Q: The target is a bacterial uracil-DNA glycosylase-like domain-containing protein, with this sequence: MTYGEKILNYYRSLALPQNLPEGVEVLFPFAEEEVSGILEAFYTKYFSDNGRRTFLIGINPGRFGGGATGIPFTDPIRLLEELGIPNSFDPKQELSSRFIYQMINAIGGPEIFYKNFYFTSVSPLGFVKDGRNLNYYDIPALQQALEAYIVDEMRKQLAFGANPVAFSLGMGKNIEYIKKLNAKYQLFEEIIPLPHPRWVMQYRLKRLDEFIGEYVDKLRPQIKQ

The starting minibinder is: MDDFDEDFFEDEFDKKAFKLVNKYRDEFNEAWDIFFEGLDKGEDVLNPEYLRKLLLEAGLDEKIVDKFILYLKAYFGNKEFEDLLE

Predicted starting complex, target first:
Amino acid sequence: MTYGEKILNYYRSLALPQNLPEGVEVLFPFAEEEVSGILEAFYTKYFSDNGRRTFLIGINPGRFGGGATGIPFTDPIRLLEELGIPNSFDPKQELSSRFIYQMINAIGGPEIFYKNFYFTSVSPLGFVKDGRNLNYYDIPALQQALEAYIVDEMRKQLAFGANPVAFSLGMGKNIEYIKKLNAKYQLFEEIIPLPHPRWVMQYRLKRLDEFIGEYVDKLRPQIKQ
Amino acid sequence: MDDFDEDFFEDEFDKKAFKLVNKYRDEFNEAWDIFFEGLDKGEDVLNPEYLRKLLLEAGLDEKIVDKFILYLKAYFGNKEFEDLLE
């Protein structure tokens, strides 16, 4: 079973969280036929081996990247232009996706990158309340209700094959929570924070090349020859 | 993560920008989409008057457009944008 087949099986059987706070809804794009086809094309093409990956752990899927296309940090424009995967989604772009694919190209391109790295998030599913996206940490009751689910889903993904070093995409609450979970559940040997791609694009765009350089410098040691 | 509210700040200006971005998150996302589409097409989006016209033509609210341009001046460093803060 290839790494990609393991990922595809995971998403086809992705569990829903239980006991959510009142008014919280789960975003579940994977029921859509086009999303399912995109997942199969992407994970078949870029994960056709069975080598271990270094985990890059975001917060949770957003509406225009992984929440729309099903592929983390990959908006409809990047899906076509960077990965060659046609789609019929509105051609909306995501700041994080634009950063990430510039970084991917700087470190050696998608084929090299996806042989060595696996994008995931603390919550594999996104949330909405009152018509607005939520991060898993926005409501303490939500975060508390999700902890067992987060750990169970991370353990399922670790079973694909994971290197002992992981990276948090985010320098604030995301790294804080991942380190707290890791102290309790021993998921990784080391967790290294990186500035979140959206933070770079929104608040440090003039220094974009510097932050791409930081990513490349910190991630390159994980690339196997 | 694509759509998030991370409270990581290096200074008080970051905090003010974060509050603004979160208040108008959908509108700023659309403005960014239009900005980068224009940039990729070679349009004059680094010119604040051109960008303002482009965003208004897309149907964005004038007050929100003016806030976005001011925000860009603070973080993008274009001289024309910087004059809007003074």

A: All structures and binding outcomes here are computed predictions, with no experimental measurement behind them.

Q: What do the binder replacements D2N and D40H do?

A: Asp2 lies in a loop against the target's like-charged Glu94, its backbone hydrogen-bonding to Arg198. Asp40, in helix 2, forms a salt bridge with the target's Arg98. The result is a large predicted loss. The variant has no reliable placement, so its contacts cannot be read, though losing the Arg98 bridge may contribute.

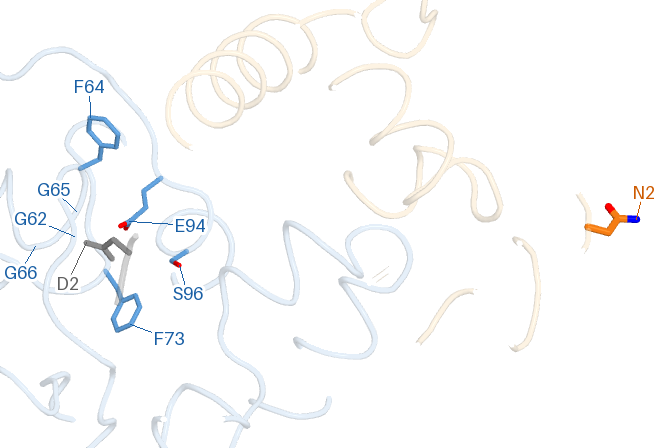
D2N, overlaid on the earlier pose near Phe64 and Glu94, with the old side chain gray, the new one orange and target residues blue. These views use one predicted model apiece and draw its polar contacts as dashes; the text follows the consensus of the predictions, so the two can differ.

Q: What about A17Q with D26E?

A: Ala17, in helix 1, rests on the target's Tyr203, and Asp26, in helix 2, pairs with its Arg63. The variant is predicted to impair binding greatly. Both contacts survive, but the binder's Glu6 loses its hold on the target's Gly170, Met171 and Gly172. The longer side chains may disturb the fit indirectly.

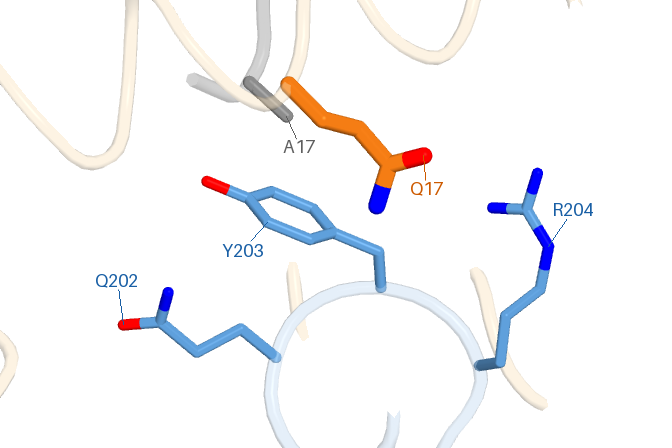
A17Q beside the target's Gln202, Tyr203 and Arg204.

Q: And D3Y with N29D?

A: Loop residue Asp3 forms a salt bridge with the target's Arg63, while Asn29, in helix 2, hydrogen-bonds to its Arg198. This brings a predicted gain and becomes the current lead. Tyr3 only grazes the target's Arg63 and Arg132, whereas Asp29 makes a salt bridge with Arg198. That charge pairing is a plausible cause, though neither replacement is tried alone.

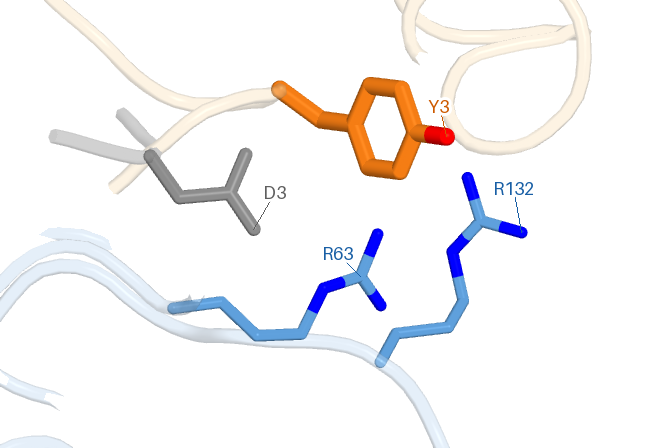
D3Y near the target's Arg63 and Arg132, with the old binder overlaid on the new pose.

Q: How do E6F and F36L fare on that lead?

A: Loop residue Glu6 lies against the target's Gly170, Met171 and His196, hydrogen-bonding to the backbone of Met171 and Gly172. Phe36, in helix 2, nestles against its Leu95, Arg98, Met201 and Leu205. The predicted loss is large, and no dependable pose emerges. Phenylalanine cannot supply glutamate's side-chain hydrogen bonds, and leucine may underfill the largely hydrophobic patch.

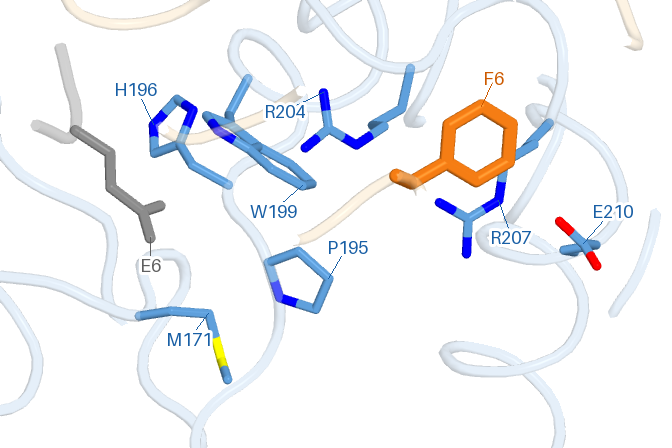
E6F, overlaid on the earlier pose near the target's Met171, His196 and Trp199.

Q: What happens with F4Y, D33S and E37T?

A: Loop residue Phe4 skims the target's Arg132, Asn133, Asn135 and Asp138. In helix 2, Asp33 pairs with the target's Lys92 and hydrogen-bonds with Gln93, which Glu37 hardly reaches. The trio is predicted to improve binding and becomes the current lead.

In a shifted pose, Tyr4 rests on the target's Tyr137, Ser33 fits against Phe64 and bonds to the Gln93 backbone, and Thr37 hydrogen-bonds to Gln93. The binder's Arg25 gains a salt bridge with the target's Asp138, while its Asp5 and Glu6 lose contacts. Shorter polar side chains may let helix 2 settle better.

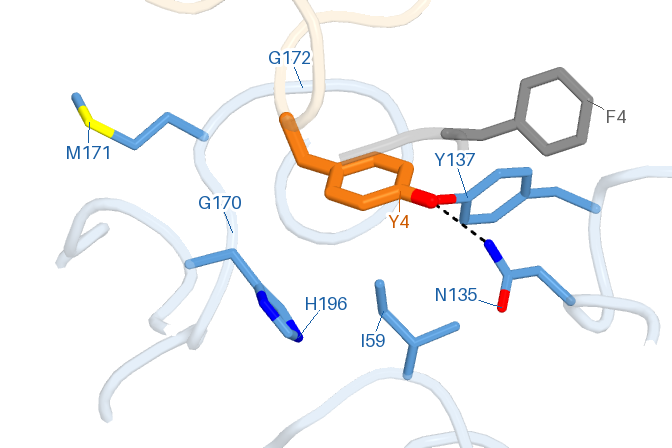
F4Y near the target's Asn135 and Tyr137, with the old binder overlaid on the new pose.

Q: What comes of R25L, T37V and F76S?

A: Besides pairing with the target's Asp138, Arg25 bonds to the Asn133 backbone and leans on Arg198. Thr37 bonds to the target's Gln93, and Phe76, in helix 4, covers its Leu205 and Lys206. The outcome is a predicted loss. All three new residues make only glancing contact, so losing a charge, a hydroxyl and a ring could each matter.

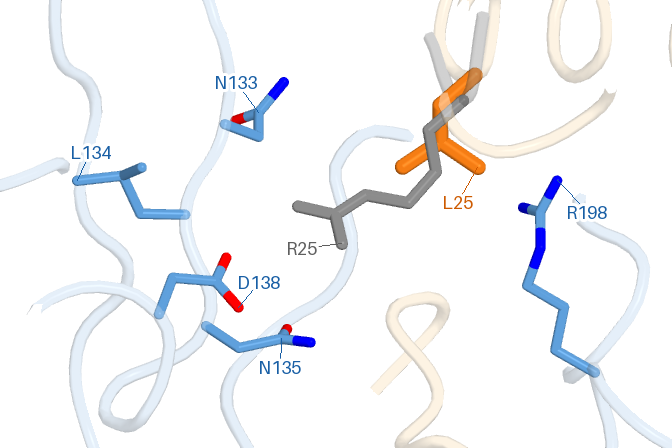
R25L among the target's Asn133, Asp138 and Arg198.

Q: And Y3V, D5Q and D40N?

A: In the loop, Tyr3 brushes the target's Lys173 and Asp5 its Trp199. Asp40 engages the target's Gln93 and Arg98. Together they are predicted to impair binding. Val3 has no lasting contact, Gln5 grazes the target's Gly172 and Lys173, and Asn40 scarcely meets its former partners. Since the loop contacts were already faint, the missing charge at 40 is the likeliest cause.

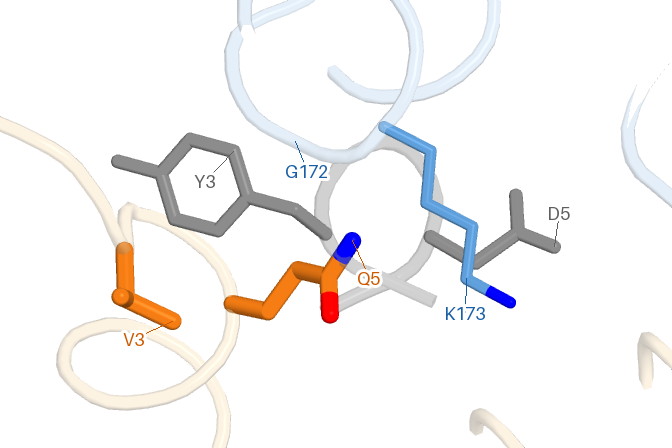
D5Q and Y3V near the target's Gly172 and Lys173, with the old binder overlaid on the new pose.

Q: What about E6A with E27L?

A: Glu6 now only skims the target's Trp199, while Glu27, in helix 2, pairs with its Arg132. A predicted loss follows. Ala6 settles on Trp199, but Leu27 finds no steady partner, and the binder's Arg25 ends up near the like-charged Arg132. An acid at 27 probably helps offset that positive charge.

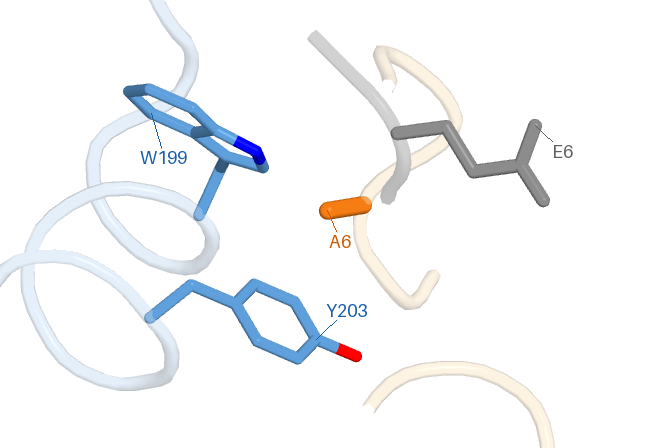
E6A near the target's Trp199 and Tyr203, with the old binder overlaid on the new pose.

Q: Suppose D29N and S33D restore two starting residues, alongside Y75D?

A: Asp29 pairs with the target's Arg198, and Ser33 meets its Phe64 and Gln93. Tyr75, in helix 4, lies along the target's Tyr203, Arg204 and Lys206, bonding to the backbone of Leu205 and Lys206. This variant is predicted to impair binding.

The pose moves: Asn29 hydrogen-bonds to Arg198, Asp33 regains Lys92, and Asp75 barely reaches Lys206. Losing tyrosine's broad contact may be costly, but the reversions could share the blame.

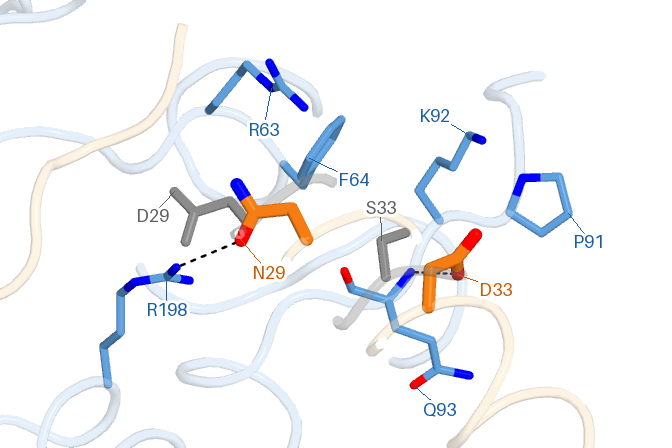
S33D and D29N by the target's Lys92, Gln93 and Arg198.

Q: How does D2N do when paired with D7K?

A: These loop residues make only faint contact, Asp2 with the target's Tyr137 and Lys173, and Asp7 with its Gly172 and Trp199. Predicted binding is essentially unchanged. Asn2 lies against Lys173 with a backbone-to-backbone hydrogen bond, and Lys7 has no stable partner. Neither acid seems essential in this lead.

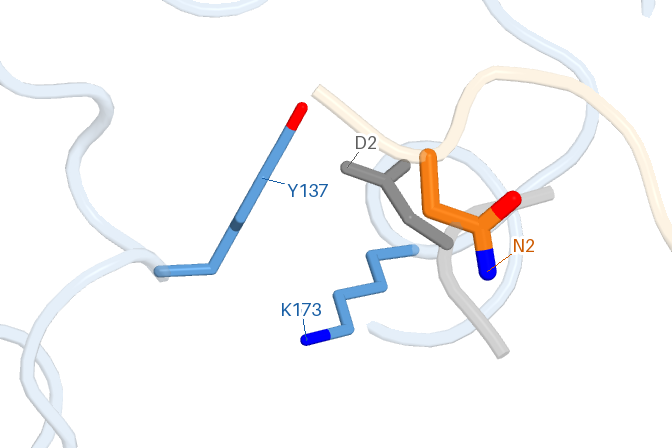
D2N beside the target's Tyr137 and Lys173.

Q: And F8L with D14Q?

A: Loop residue Phe8 sits on the target's Met171 and Trp199, and Asp14, in helix 1, pairs with its Arg204. Predicted binding holds about level. Leu8 loses steady contact, while Gln14 hydrogen-bonds to Arg204. The ring and the charge appear dispensable, though a new salt bridge from the binder's Glu30 to the target's Arg63 may compensate.

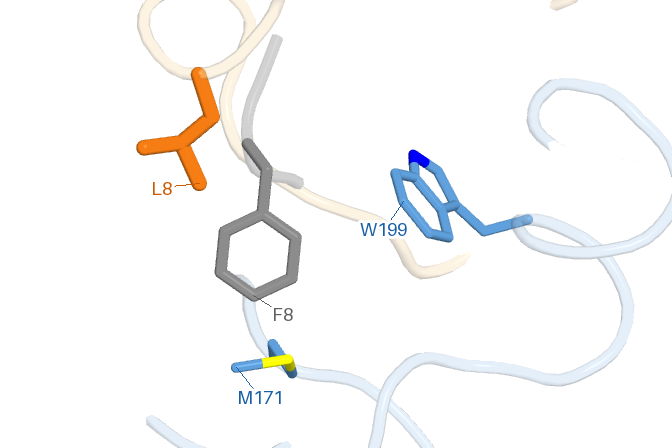
F8L near the target's Met171 and Trp199.

Q: What do F18A, E27K and Y71V do?

A: Phe18, in helix 1, grazes the target's Tyr203, Glu27 pairs with its Arg132, and Tyr71, in helix 4, bonds to its Gln202 backbone. They are predicted to impair binding severely.

The binder shifts, with Ala18 on Tyr203, Lys27 hardly touching Arg132 and Val71 out of steady contact. The bridge from its Asp14 to the target's Arg204 also goes. Charge reversal beside an arginine and loss of tyrosine's reach are both plausible causes.

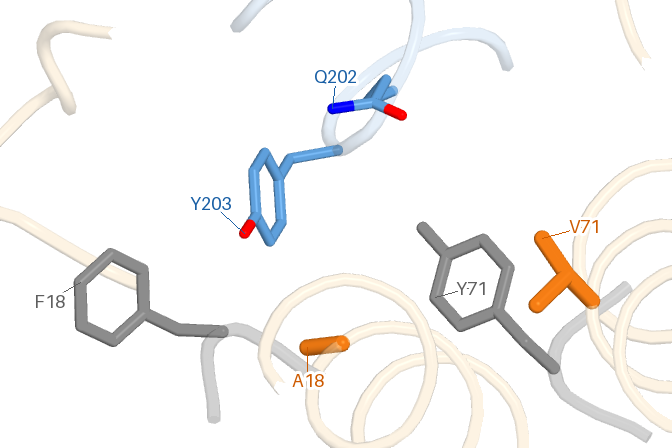
Y71V and F18A near the target's Gln202 and Tyr203.

Q: What about D7Y, F8K and A17D?

A: Asp7 brushes the target's Gly172 and Trp199, Phe8 covers its Met171 and Trp199, and Ala17 rests on its Tyr203. The variant shows a predicted loss. Tyr7 takes over the Met171 and Trp199 contacts, while Lys8 and Asp17 have no lasting partners. Charged groups probably suit these nonpolar surfaces poorly.

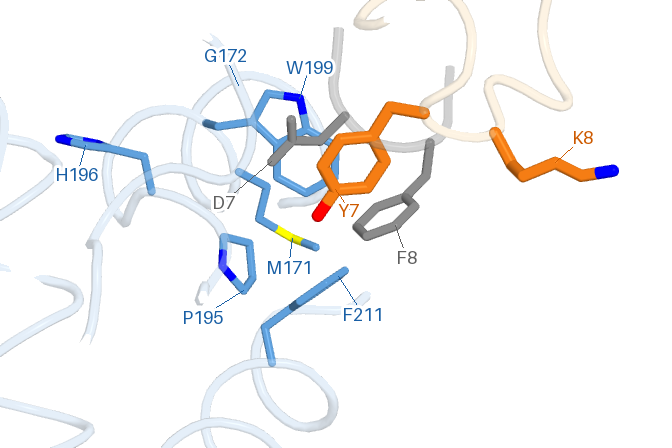
D7Y and F8K by the target's Met171 and Trp199.

Q: And Y4E with D26E?

A: Tyr4 rests on the target's Tyr137. Asp26 lies against its Arg63 and Asn133, hydrogen-bonding to both. There is no appreciable change in predicted binding. Glu4 pairs with the target's Arg198 and bonds to Tyr137 and Tyr203, while Glu26 keeps bonds to Arg63 and Asn133. The loop seems adaptable enough to trade one set of contacts for another.

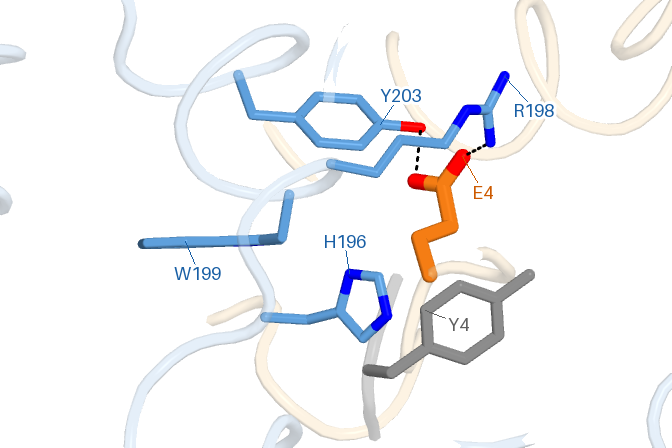
Y4E near the target's Arg198 and Tyr203, with the old binder overlaid on the new pose.

Q: How do D26Y and Y71N fare?

A: Asp26 holds the target's Arg63 and Asn133, and Tyr71 bonds to its Gln202 backbone. The pair is predicted to impair binding. Tyr26 keeps those contacts and Asn71 still bonds to Gln202, so the local contacts explain little. Elsewhere, the binder's Tyr75 and Asn78 lose hydrogen bonds to the target's Lys206, hinting that helix 4 sits less well.

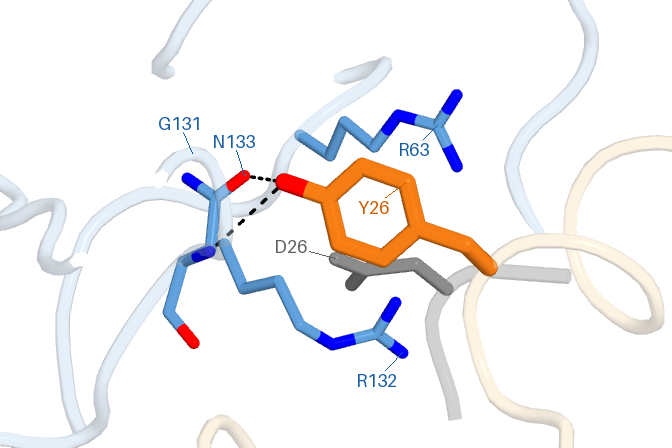
D26Y among the target's Arg63, Arg132 and Asn133.

Q: What comes of S33I, D40Y and N78D?

A: Ser33 meets the target's Phe64 and Gln93, Asp40 its Gln93 and Arg98, and loop residue Asn78 bonds to its Lys206. The result is a large predicted loss. Ile33 touches the target's Phe64 and Lys92 but loses the Gln93 bond, Tyr40 turns to its Ile77 and Glu81, and Asp78 has no steady partner. Bulkier side chains probably break helix 2's polar anchoring.

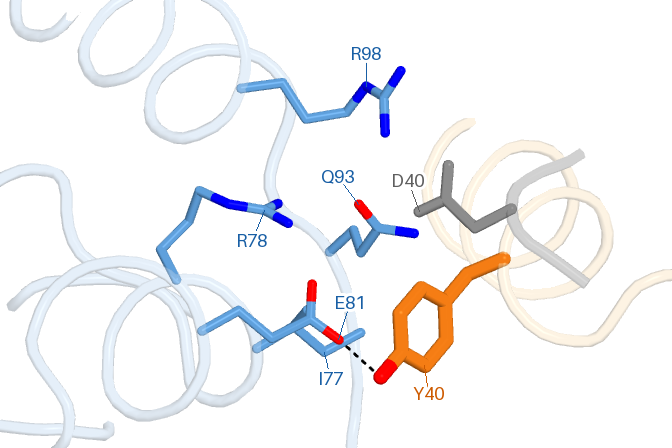
D40Y among the target's Ile77, Glu81, Gln93 and Arg98.

Q: Which design is best overall?

A: The lead carrying D3Y, F4Y, N29D, D33S and E37T, which shows a large predicted gain over the start and a confidently modelled interface: MDYYDEDFFEDEFDKKAFKLVNKYRDEFDEAWSIFFTGLDKGEDVLNPEYLRKLLLEAGLDEKIVDKFILYLKAYFGNKEFEDLLE

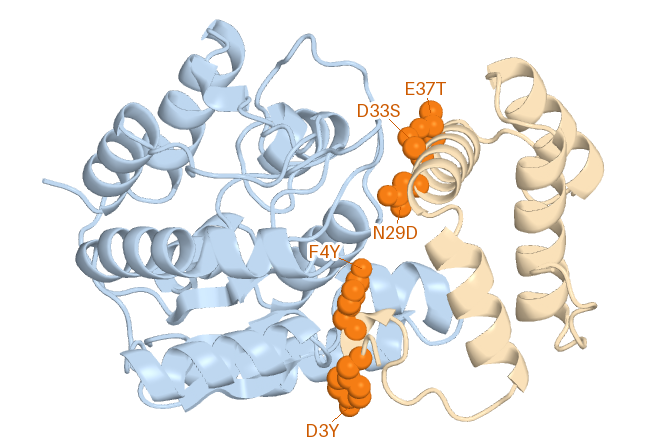
The final complex, with the target pale blue, the binder pale orange and side chains that differ from the start as orange spheres.

Q: What does this target want from a binder?

A: The predictions favor acids on helix 2 facing the target's arginines: Glu27 at Arg132, Asp29 at Arg198 and Asp40 at Arg98, with the binder's Arg25 meeting Asp138. They favor small hydroxyl residues at 33 and 37, beside the target's Gln93. Aromatics supply much of the rest, with Trp32 and Phe36 around the target's Leu95, and Tyr71, Tyr75 and Phe76 along its stretch from Gln202 to Lys206. Little Ala17 suits the face of the target's Tyr203, while the binder's N-terminal loop tolerates more variety.

They argue against removing the acid at 27 or 40, enlarging 17 or 33, and shrinking the aromatics of helices 2 and 4. Because replacements always come in groups, each single-position preference remains an inference.